# Fitting a nanobody to a mixed surface on thymidylate synthase

The site examined here on thymidylate synthase is built largely from helices and loops, with aromatic and aliphatic side chains set among amides and charges. A binder has to cover the nonpolar patches while supplying partners for any polar groups it cuts off from water.

Target sequence: MKEHNILIIANRREFRAWFEAHHANERECWVEVKRGRPVDDQHFWYLDAVEEALCFGWIDSRHKLIDGKRMQCFTPRKRNSPWTELNKERVRRLERLGLMTDAGRKVLPPMGVRSFKIDKDVETALKSARVWTTFKSFPSLYQRIRAYNVAFYKTRDKGMYEQTLLHFITETKAGRMFGEWNDYGRLLDH

Starting nanobody (VHH): EVQLVESGGGLVQPGGSLRLSCTTSTSDSGDYYFGWYRQAPGKQRELVASISDVSIVFYADSMKGRFTISRDNARNTVFLEMNNLTTEDTAVYYCNAFDFGQSDSFSSYWGQGTQVTVSS

Modelled complex:
Amino acid sequence: MKEHNILIIANRREFRAWFEAHHANERECWVEVKRGRPVDDQHFWYLDAVEEALCFGWIDSRHKLIDGKRMQCFTPRKRNSPWTELNKERVRRLERLGLMTDAGRKVLPPMGVRSFKIDKDVETALKSARVWTTFKSFPSLYQRIRAYNVAFYKTRDKGMYEQTLLHFITETKAGRMFGEWNDYGRLLDH
Amino acid sequence: EVQLVESGGGLVQPGGSLRLSCTTSTSDSGDYYFGWYRQAPGKQRELVASISDVSIVFYADSMKGRFTISRDNARNTVFLEMNNLTTEDTAVYYCNAFDFGQSDSFSSYWGQGTQVTVSS
Repeated sequence: MKEHNILIIANRREFRAWFEAHHANERECWVEVKRGRPVDDQHFWYLDAVEEALCFGWIDSRHKLIDGKRMQCFTPRKRNSPWTELNKERVRRLERLGLMTDAGRKVLPPMGVRSFKIDKDVETALKSARVWTTFKSFPSLYQRIRAYNVAFYKTRDKGMYEQTLLHFITETKAGRMFGEWNDYGRLLDH
Repeated sequence: EVQLVESGGGLVQPGGSLRLSCTTSTSDSGDYYFGWYRQAPGKQRELVASISDVSIVFYADSMKGRFTISRDNARNTVFLEMNNLTTEDTAVYYCNAFDFGQSDSFSSYWGQGTQVTVSS
């Protein structure tokens, strides 16, 4: 399969400039990104790239080695594609920062704070395990992120659903939150 | 992209034991949940066992007490120890890896499978 738009991008400002020029007419791009917690302005971080893509209605997709480099593909988001609670919260922050564009807004789902409901089976499992009160004591963003992610597999793979649900119950019973849920703190600073 | 290679399958008599291994191509194997699935001829693929990134284990009800999943992150390997095998355990066994909750990515990967045959 032939890759289109293999880009040399040094930072998020350069990636934004590419989207400003190309977001409406291109169908993919490939960029080398550094993963993990963004700790400096000298690298092009995966999280920064995802944020810029969201601003223009694009998403990260597949990745692979191209000439020995780990390249991340970004593509336009398809109409009616599913939205994670994490990506919704990223967009809310990007709007507050004035970074969202009309192109990004055109593909948004319902963004109301009351649009998310915890899956009934997940809620029942938490109550049956007697961890519901503990779960409700965690920050509301964590509640949405984790409950959405556990439910993600319910209709896609029963085994993955059961494993992630067990992990979630186990950590909640111990009074612990787990996994990355706030983009290394970015989603908590208002 | 994660590549998974299963090994350790073969022919075994009822009541016997086998140990399956799944070696992963990534040095980041500690970031993944792993699972063993199986598929018998004419049947749907079903979960056998899974293990989280922090070694919380889950077993399908029919496998409890006979099978043990474990992981060795230093060797990038996941194991399935199978004891007291019956002819009903005959299947192709698949290793699976999936990413859950790390960065809101939902990637999963499958091996090619290894045949287990339980026959007298």

The structures and outcomes described here were computed from predicted binding interfaces, not measured. Residues are numbered sequentially along each chain, not by an antibody scheme. Each variant was built on and compared with the working design, the best one so far.

In the starting model, the binder's CDR3 loop laid Phe98, Phe100 and Phe106 against a target surface that included Asn149, Tyr153 and Thr164. CDR1 and CDR2 met the helix bearing target Gln163 and His167.

## S50N, I51F and D99Q

Computed binding went down sharply. In CDR2, Ser50 had hydrogen-bonded to target Gln163, which Ile51 only grazed, while the backbone of CDR3 Asp99 had bonded to target Tyr153. Larger CDR2 side chains may have crowded the helix, but no reliable pose emerged to show this. The edits were dropped.

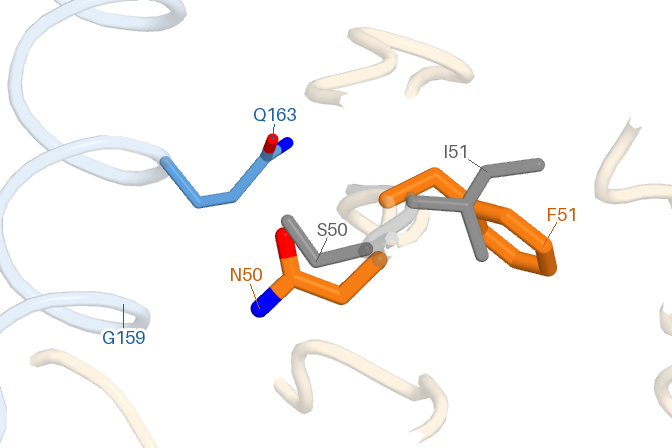
S50N and I51F laid onto the earlier pose near target Gly159 and Gln163, with old side chains gray, new ones orange and target residues blue. These views use one predicted model apiece and draw its polar contacts as dashes; a bond that most other predictions lack is treated as absent in the text.

## F100P, Q102R and F106L

This CDR3 variant was predicted to bind much more weakly and was set aside. Phe100 had rested against target Val150, Thr164 and Phe178, and Phe106 against target Phe152 and Tyr153; Gln102 was peripheral. Proline restricts the backbone and could have distorted the loop, although the variant could not be placed with confidence.

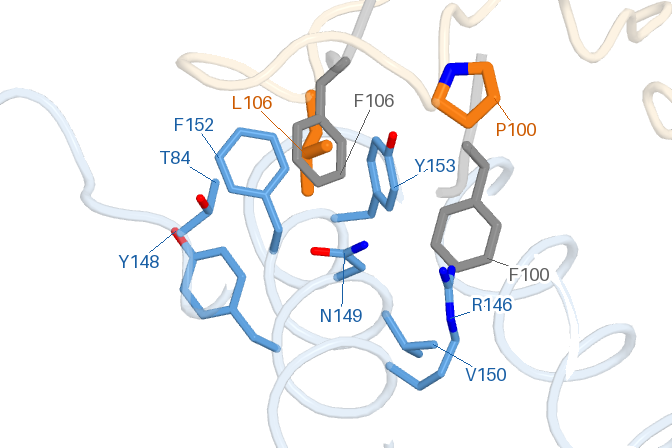
F106L and F100P with target Asn149, Val150, Phe152 and Tyr153.

## F98Y, F100Q and F106E

These edits were predicted to be very harmful, and none was kept. Phe98, which had covered target Tyr153, Met160 and Thr164, gained a hydroxyl, while the neighboring binder rings became an amide and an acid. Burying so much polarity at once would plausibly be costly, but there was no dependable pose to inspect.

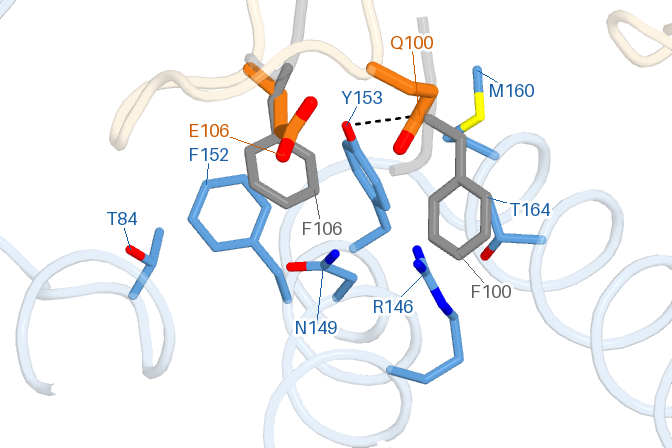
F100Q and F106E with target Asn149, Phe152, Tyr153 and Thr164.

## D53Q, G101K and D104R

Predicted binding fell steeply, so the starting sequence remained the working design. Asp53 in CDR2 had scarcely reached the target. In CDR3, Gly101 had made a backbone-to-backbone hydrogen bond with target Glu180, and Asp104 had bonded to target Thr84. Long cationic side chains may have disrupted this arrangement; the variant's own placement was uncertain.

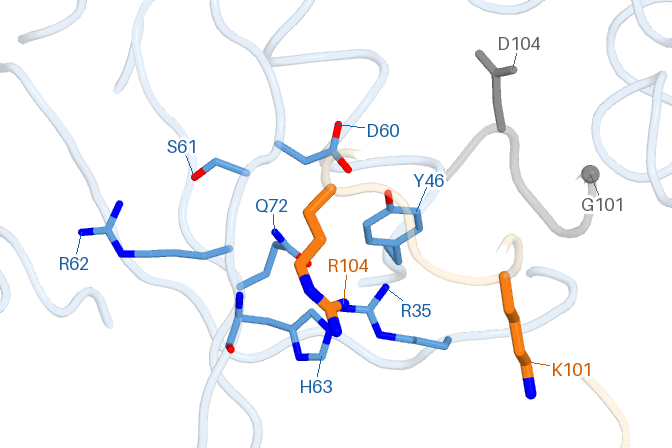
D104R and G101K laid onto the earlier pose, with target Arg35, Tyr46, Asp60 and Arg62.

## F58V, D104N, S107T and S108V

Computed binding went up greatly, and this became the working design. In CDR2, Val58 kept the contact with target Leu166 and exchanged Glu162 for His167. In CDR3, Asn104 retained the hydrogen bond to target Thr84 and added one to Asn87, consistent with an amide's ability to donate as well as accept. Val108 settled against target Met160, a nonpolar partner that serine had hardly reached, while Thr107 made no lasting contact.

Framework Tyr37 also moved its hydrogen bonding from target Asp157 to the backbone of Gly159 and Met160. No single edit could be credited with the gain.

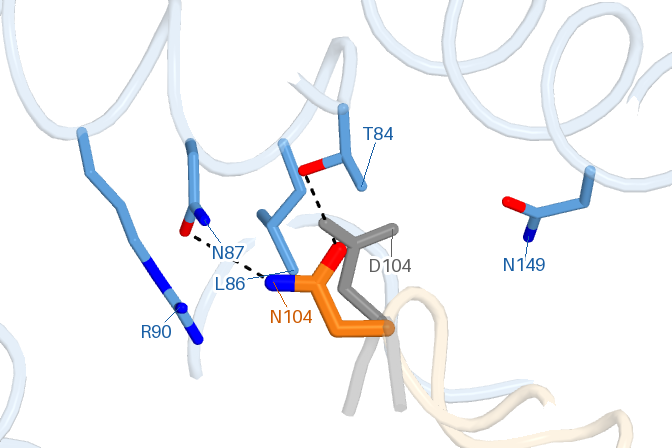
D104N with target Thr84, Leu86 and Asn87.

## F100Y, G101L, S105R and V108G

The combination was predicted to diminish binding severely and was discarded. The pose shifted: Tyr100 lost the phenylalanine's contact with target Thr164, Leu101 lost the backbone pairing with target Glu180, and Gly108 had no side chain to cover target Met160. Arg105 remained marginal. Glycine at binder position 101 may permit a loop shape that larger residues disfavor.

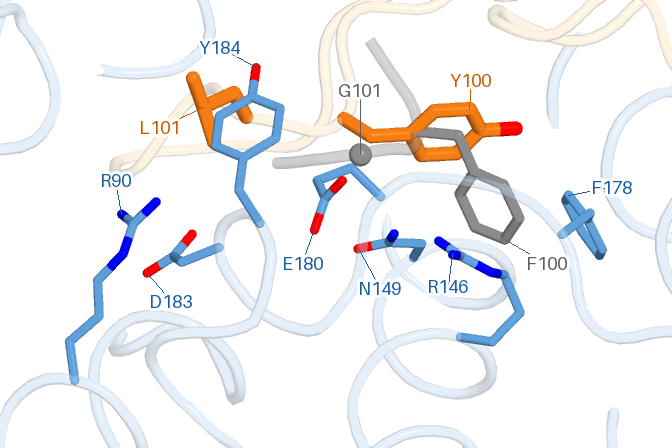
F100Y and G101L, with the old binder laid onto the new pose, near target Arg90, Arg146, Phe178 and Glu180.

## Y33L, N96V, F98I and N104D

Much weaker binding was predicted, and the working design stood. In a shifted pose, CDR1 Leu33 lay on target Met160 and Gln163, whereas tyrosine had met His167. Val96 could not reproduce the hydrogen bond from Asn96 to target Gln163, and Ile98 retained only target Met160. Restoring Asp104 removed the bonds to target Thr84 and Asn87. The loss of these polar links probably contributed.

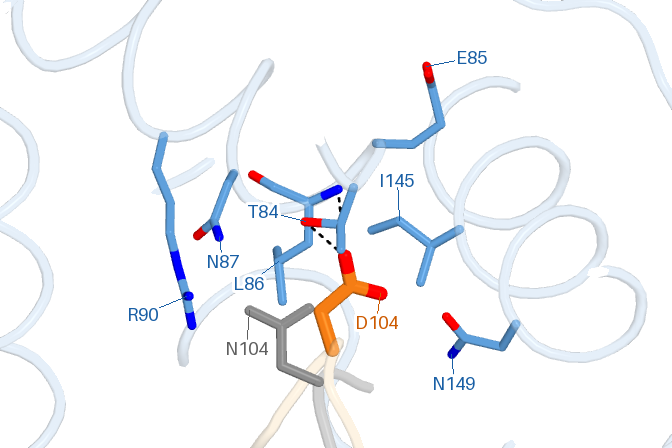
N104D with target Thr84, Glu85, Leu86 and Asn87.

## D31Y, I56R and F106L

This variant was predicted to bind more tightly, and its edits were carried forward. In CDR1, Asp31 had lacked a steady partner, but Tyr31 lay against target Arg35 and hydrogen-bonded to the backbone of Arg35 and Gly36. In CDR2, Arg56 replaced a loosely engaged isoleucine and formed a salt bridge with target Glu171, despite the like charge of nearby Arg176. Leu106 preserved much of the phenylalanine's packing and its backbone bond to target Tyr153.

Binder Thr26 also gained a hydrogen bond to target His63, and binder Asp28 a salt bridge to target Arg35. The wider footprint may explain the improvement.

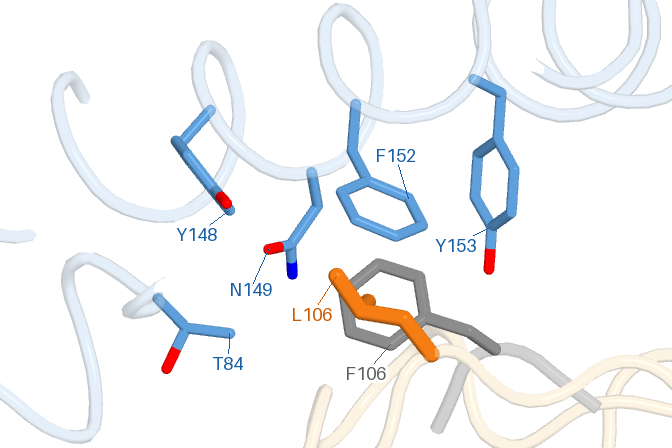
F106L with target Thr84, Asn149, Phe152 and Tyr153.

## S52G, F100W, N104G and Y109R

Computed binding went down, and the edits were not retained. Trp100 kept the phenylalanine's partners and added target Arg146 and His167. However, Gly104 gave up the hydrogen bonds that Asn104 was by then making to target Tyr46 and Arg90. Binder positions 52 and 109 stayed at the fringe. The larger ring apparently did not offset the losses elsewhere.

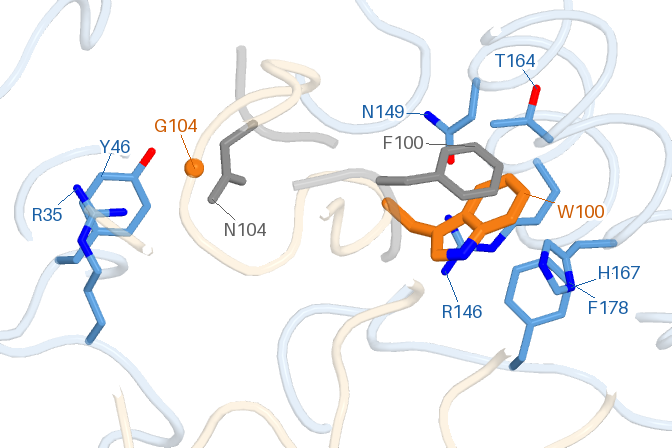
F100W and N104G with target Tyr46, Arg146, His167 and Phe178.

## Y31L, Y32D, Y33R and R56K

A large drop in computed binding ruled this variant out. It removed the CDR1 rings of Tyr31, which had engaged target Arg35, Tyr33, which had met target His167 and Phe178, and the peripheral Tyr32. Lys56 conserved the positive charge, making CDR1 the likelier cause, though no trustworthy pose supported that inference.

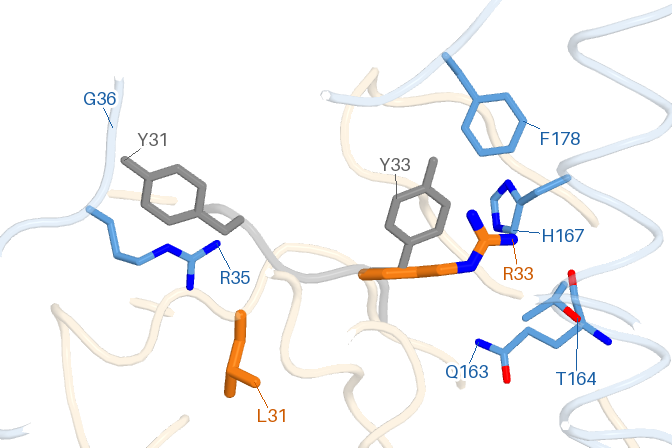
Y33R and Y31L laid onto the earlier pose, with target Arg35, Gly36, His167 and Phe178.

## Y31H, Y33R, S50G and Y59W

The set was predicted to be strongly harmful and was rejected. His31 lost the tyrosine's hold on target Arg35 and Gly36, and the salt bridges of binder Asp28 disappeared too. Arg33 kept target Phe178 but lost His167. Gly50 lacked the hydroxyl that had bonded to target Gln163 and His167, while Trp59 stayed marginal. Both CDR1 and CDR2 thus appeared to loosen.

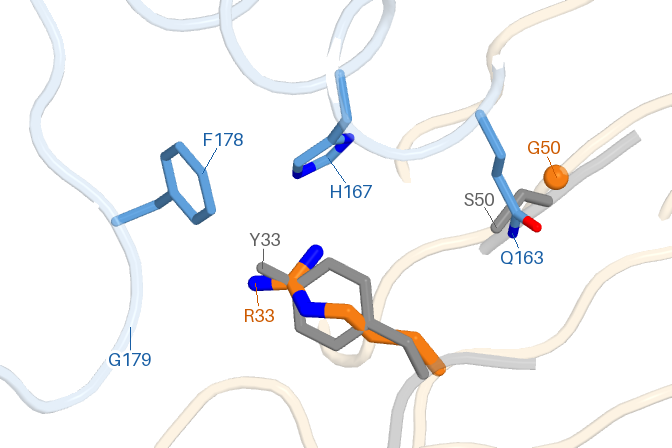
Y33R and S50G with target Gln163, His167 and Phe178.

## I51L, R56H and N96D

Binding was predicted to be far weaker, leaving the working design unchanged. His56, probably mostly uncharged, offered target Glu171 a hydrogen bond in place of a salt bridge. Asp96 lost the bond to target Gln163 and may have left a charge poorly compensated. Leu51, like isoleucine, only brushed target His167.

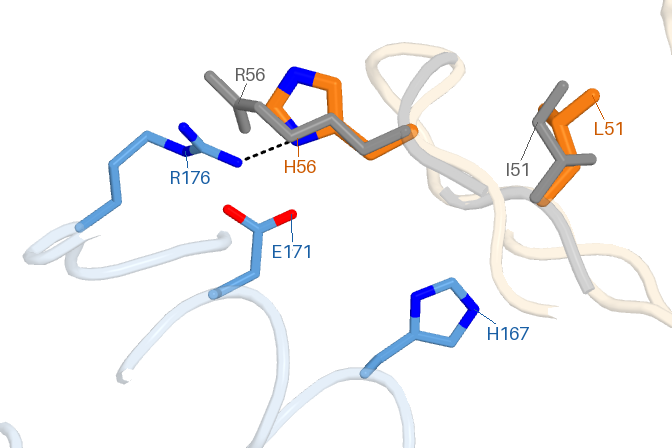
R56H and I51L with target His167, Glu171 and Arg176.

## V58I, F100A, N104L and L106S

These edits were predicted to diminish binding and were dropped. Ile58 matched the valine's contacts, but Ala100 was too short to replace the ring. CDR3 rearranged, with Leu104 leaving target Tyr46 and Arg90 for the patch around target Phe152 that Ser106 had vacated. The exchange suggested that this patch attracts nonpolar side chains.

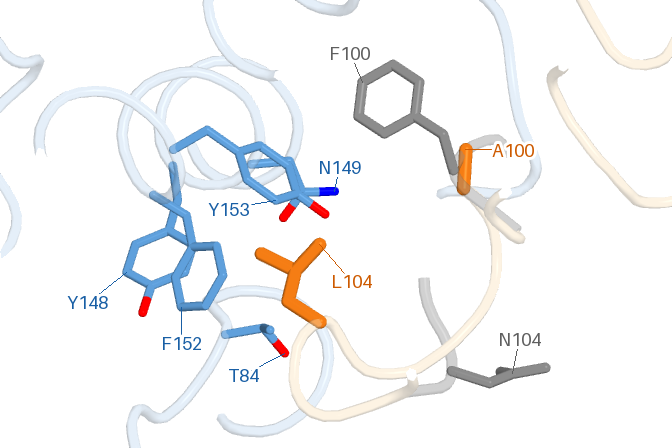
N104L and F100A, with the old binder laid onto the new pose, near target Thr84, Asn149, Phe152 and Tyr153.

## V58Q, L106V and V108Y

Computed binding declined, so the working design was kept. Gln58 gained a hydrogen bond to target Thr170 but left His167. The shorter Val106 lost target Thr84 and Asn149, while Tyr108 had the same partners as valine. Binder Ser50 also lost its bonds to target Gln163 and His167, so the new contacts seemingly came at the expense of established ones.

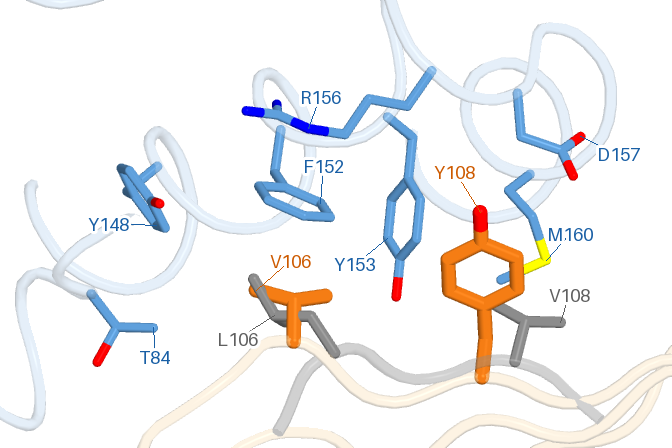
L106V and V108Y with target Thr84, Phe152, Tyr153 and Met160.

## F98V, F100N and Y109M

Together these edits were predicted to be harmless, with binding about the same, and they were not adopted. Val98 kept only target Met160, Asn100 traded the ring's packing for backbone pairing with target Glu180, and Met109 had no steady partner. Salt bridges from binder Asp28 and Arg56 were lost. New hydrogen bonds, from Tyr33 to target Gly179 and from Ser103 and Asn104 to target Asp60, may have compensated. Neither phenylalanine was indispensable in this setting.

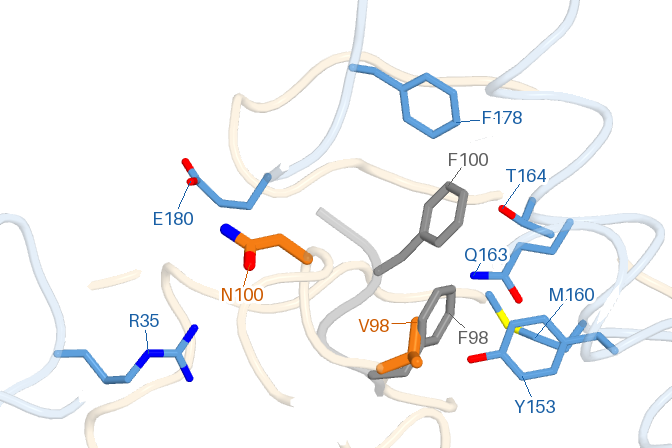
F100N and F98V with target Met160, Thr164, Phe178 and Glu180.

## Y33M, D99N, N104Q and L106Y

The variant was predicted to bind more weakly and was not kept. Met33 preserved the tyrosine's contacts, and Tyr106 hydrogen-bonded to target Asn149. Gln104 moved from target Tyr46 and Arg90 to Thr84. Neutral Asn99 lost the salt bridge to target Arg35, and binder Asp28 lost its bridges to target Arg35 and Arg70, making weaker charge pairing a plausible cause.

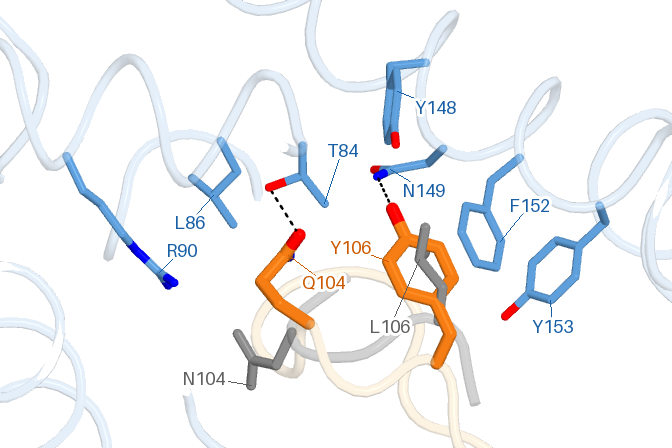
N104Q and L106Y with target Thr84, Leu86, Asn149 and Phe152.

## The resulting design and the site's preferences

The best design carried D31Y, I56R, F58V, D104N, F106L, S107T and S108V. It was predicted to bind far more tightly than the start, with a confidently modelled interface.

Final sequence: EVQLVESGGGLVQPGGSLRLSCTTSTSDSGYYYFGWYRQAPGKQRELVASISDVSRVVYADSMKGRFTISRDNARNTVFLEMNNLTTEDTAVYYCNAFDFGQSNSLTVYWGQGTQVTVSS

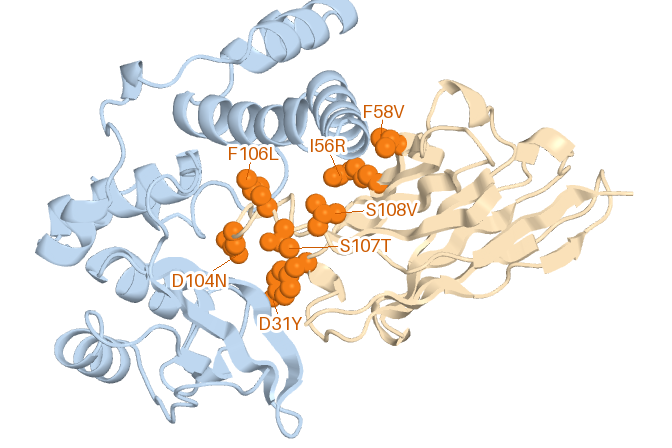
The final complex, with the target pale blue, the binder pale orange and side chains that differ from the start as orange spheres.

Because edits always came in groups, preferences at single positions remain inferences. The predictions favored neutral hydrogen-bonding side chains around target Gln163, supplied by binder Tyr37, Ser50 and Asn96. They also favored moderate aliphatic residues on the nonpolar patches: Val58 on target Leu166, Leu106 on target Phe152 and Val108 on target Met160. Binder Tyr33, Phe98 and Phe100 added aromatic packing, although the phenylalanines could be replaced in a variant that formed other bonds.

Around this center, the models favored binder Tyr31 and the acidic Asp28 and Asp99 near target Arg35, an arginine at binder position 56 facing target Glu171, Gly101 against the backbone of target Glu180, and a short amide at binder position 104. They disfavored combinations that stripped the CDR1 tyrosines, enlarged Gly101, made the CDR3 nonpolar contacts polar all at once, or removed the hydrogen-bond partners of target Gln163.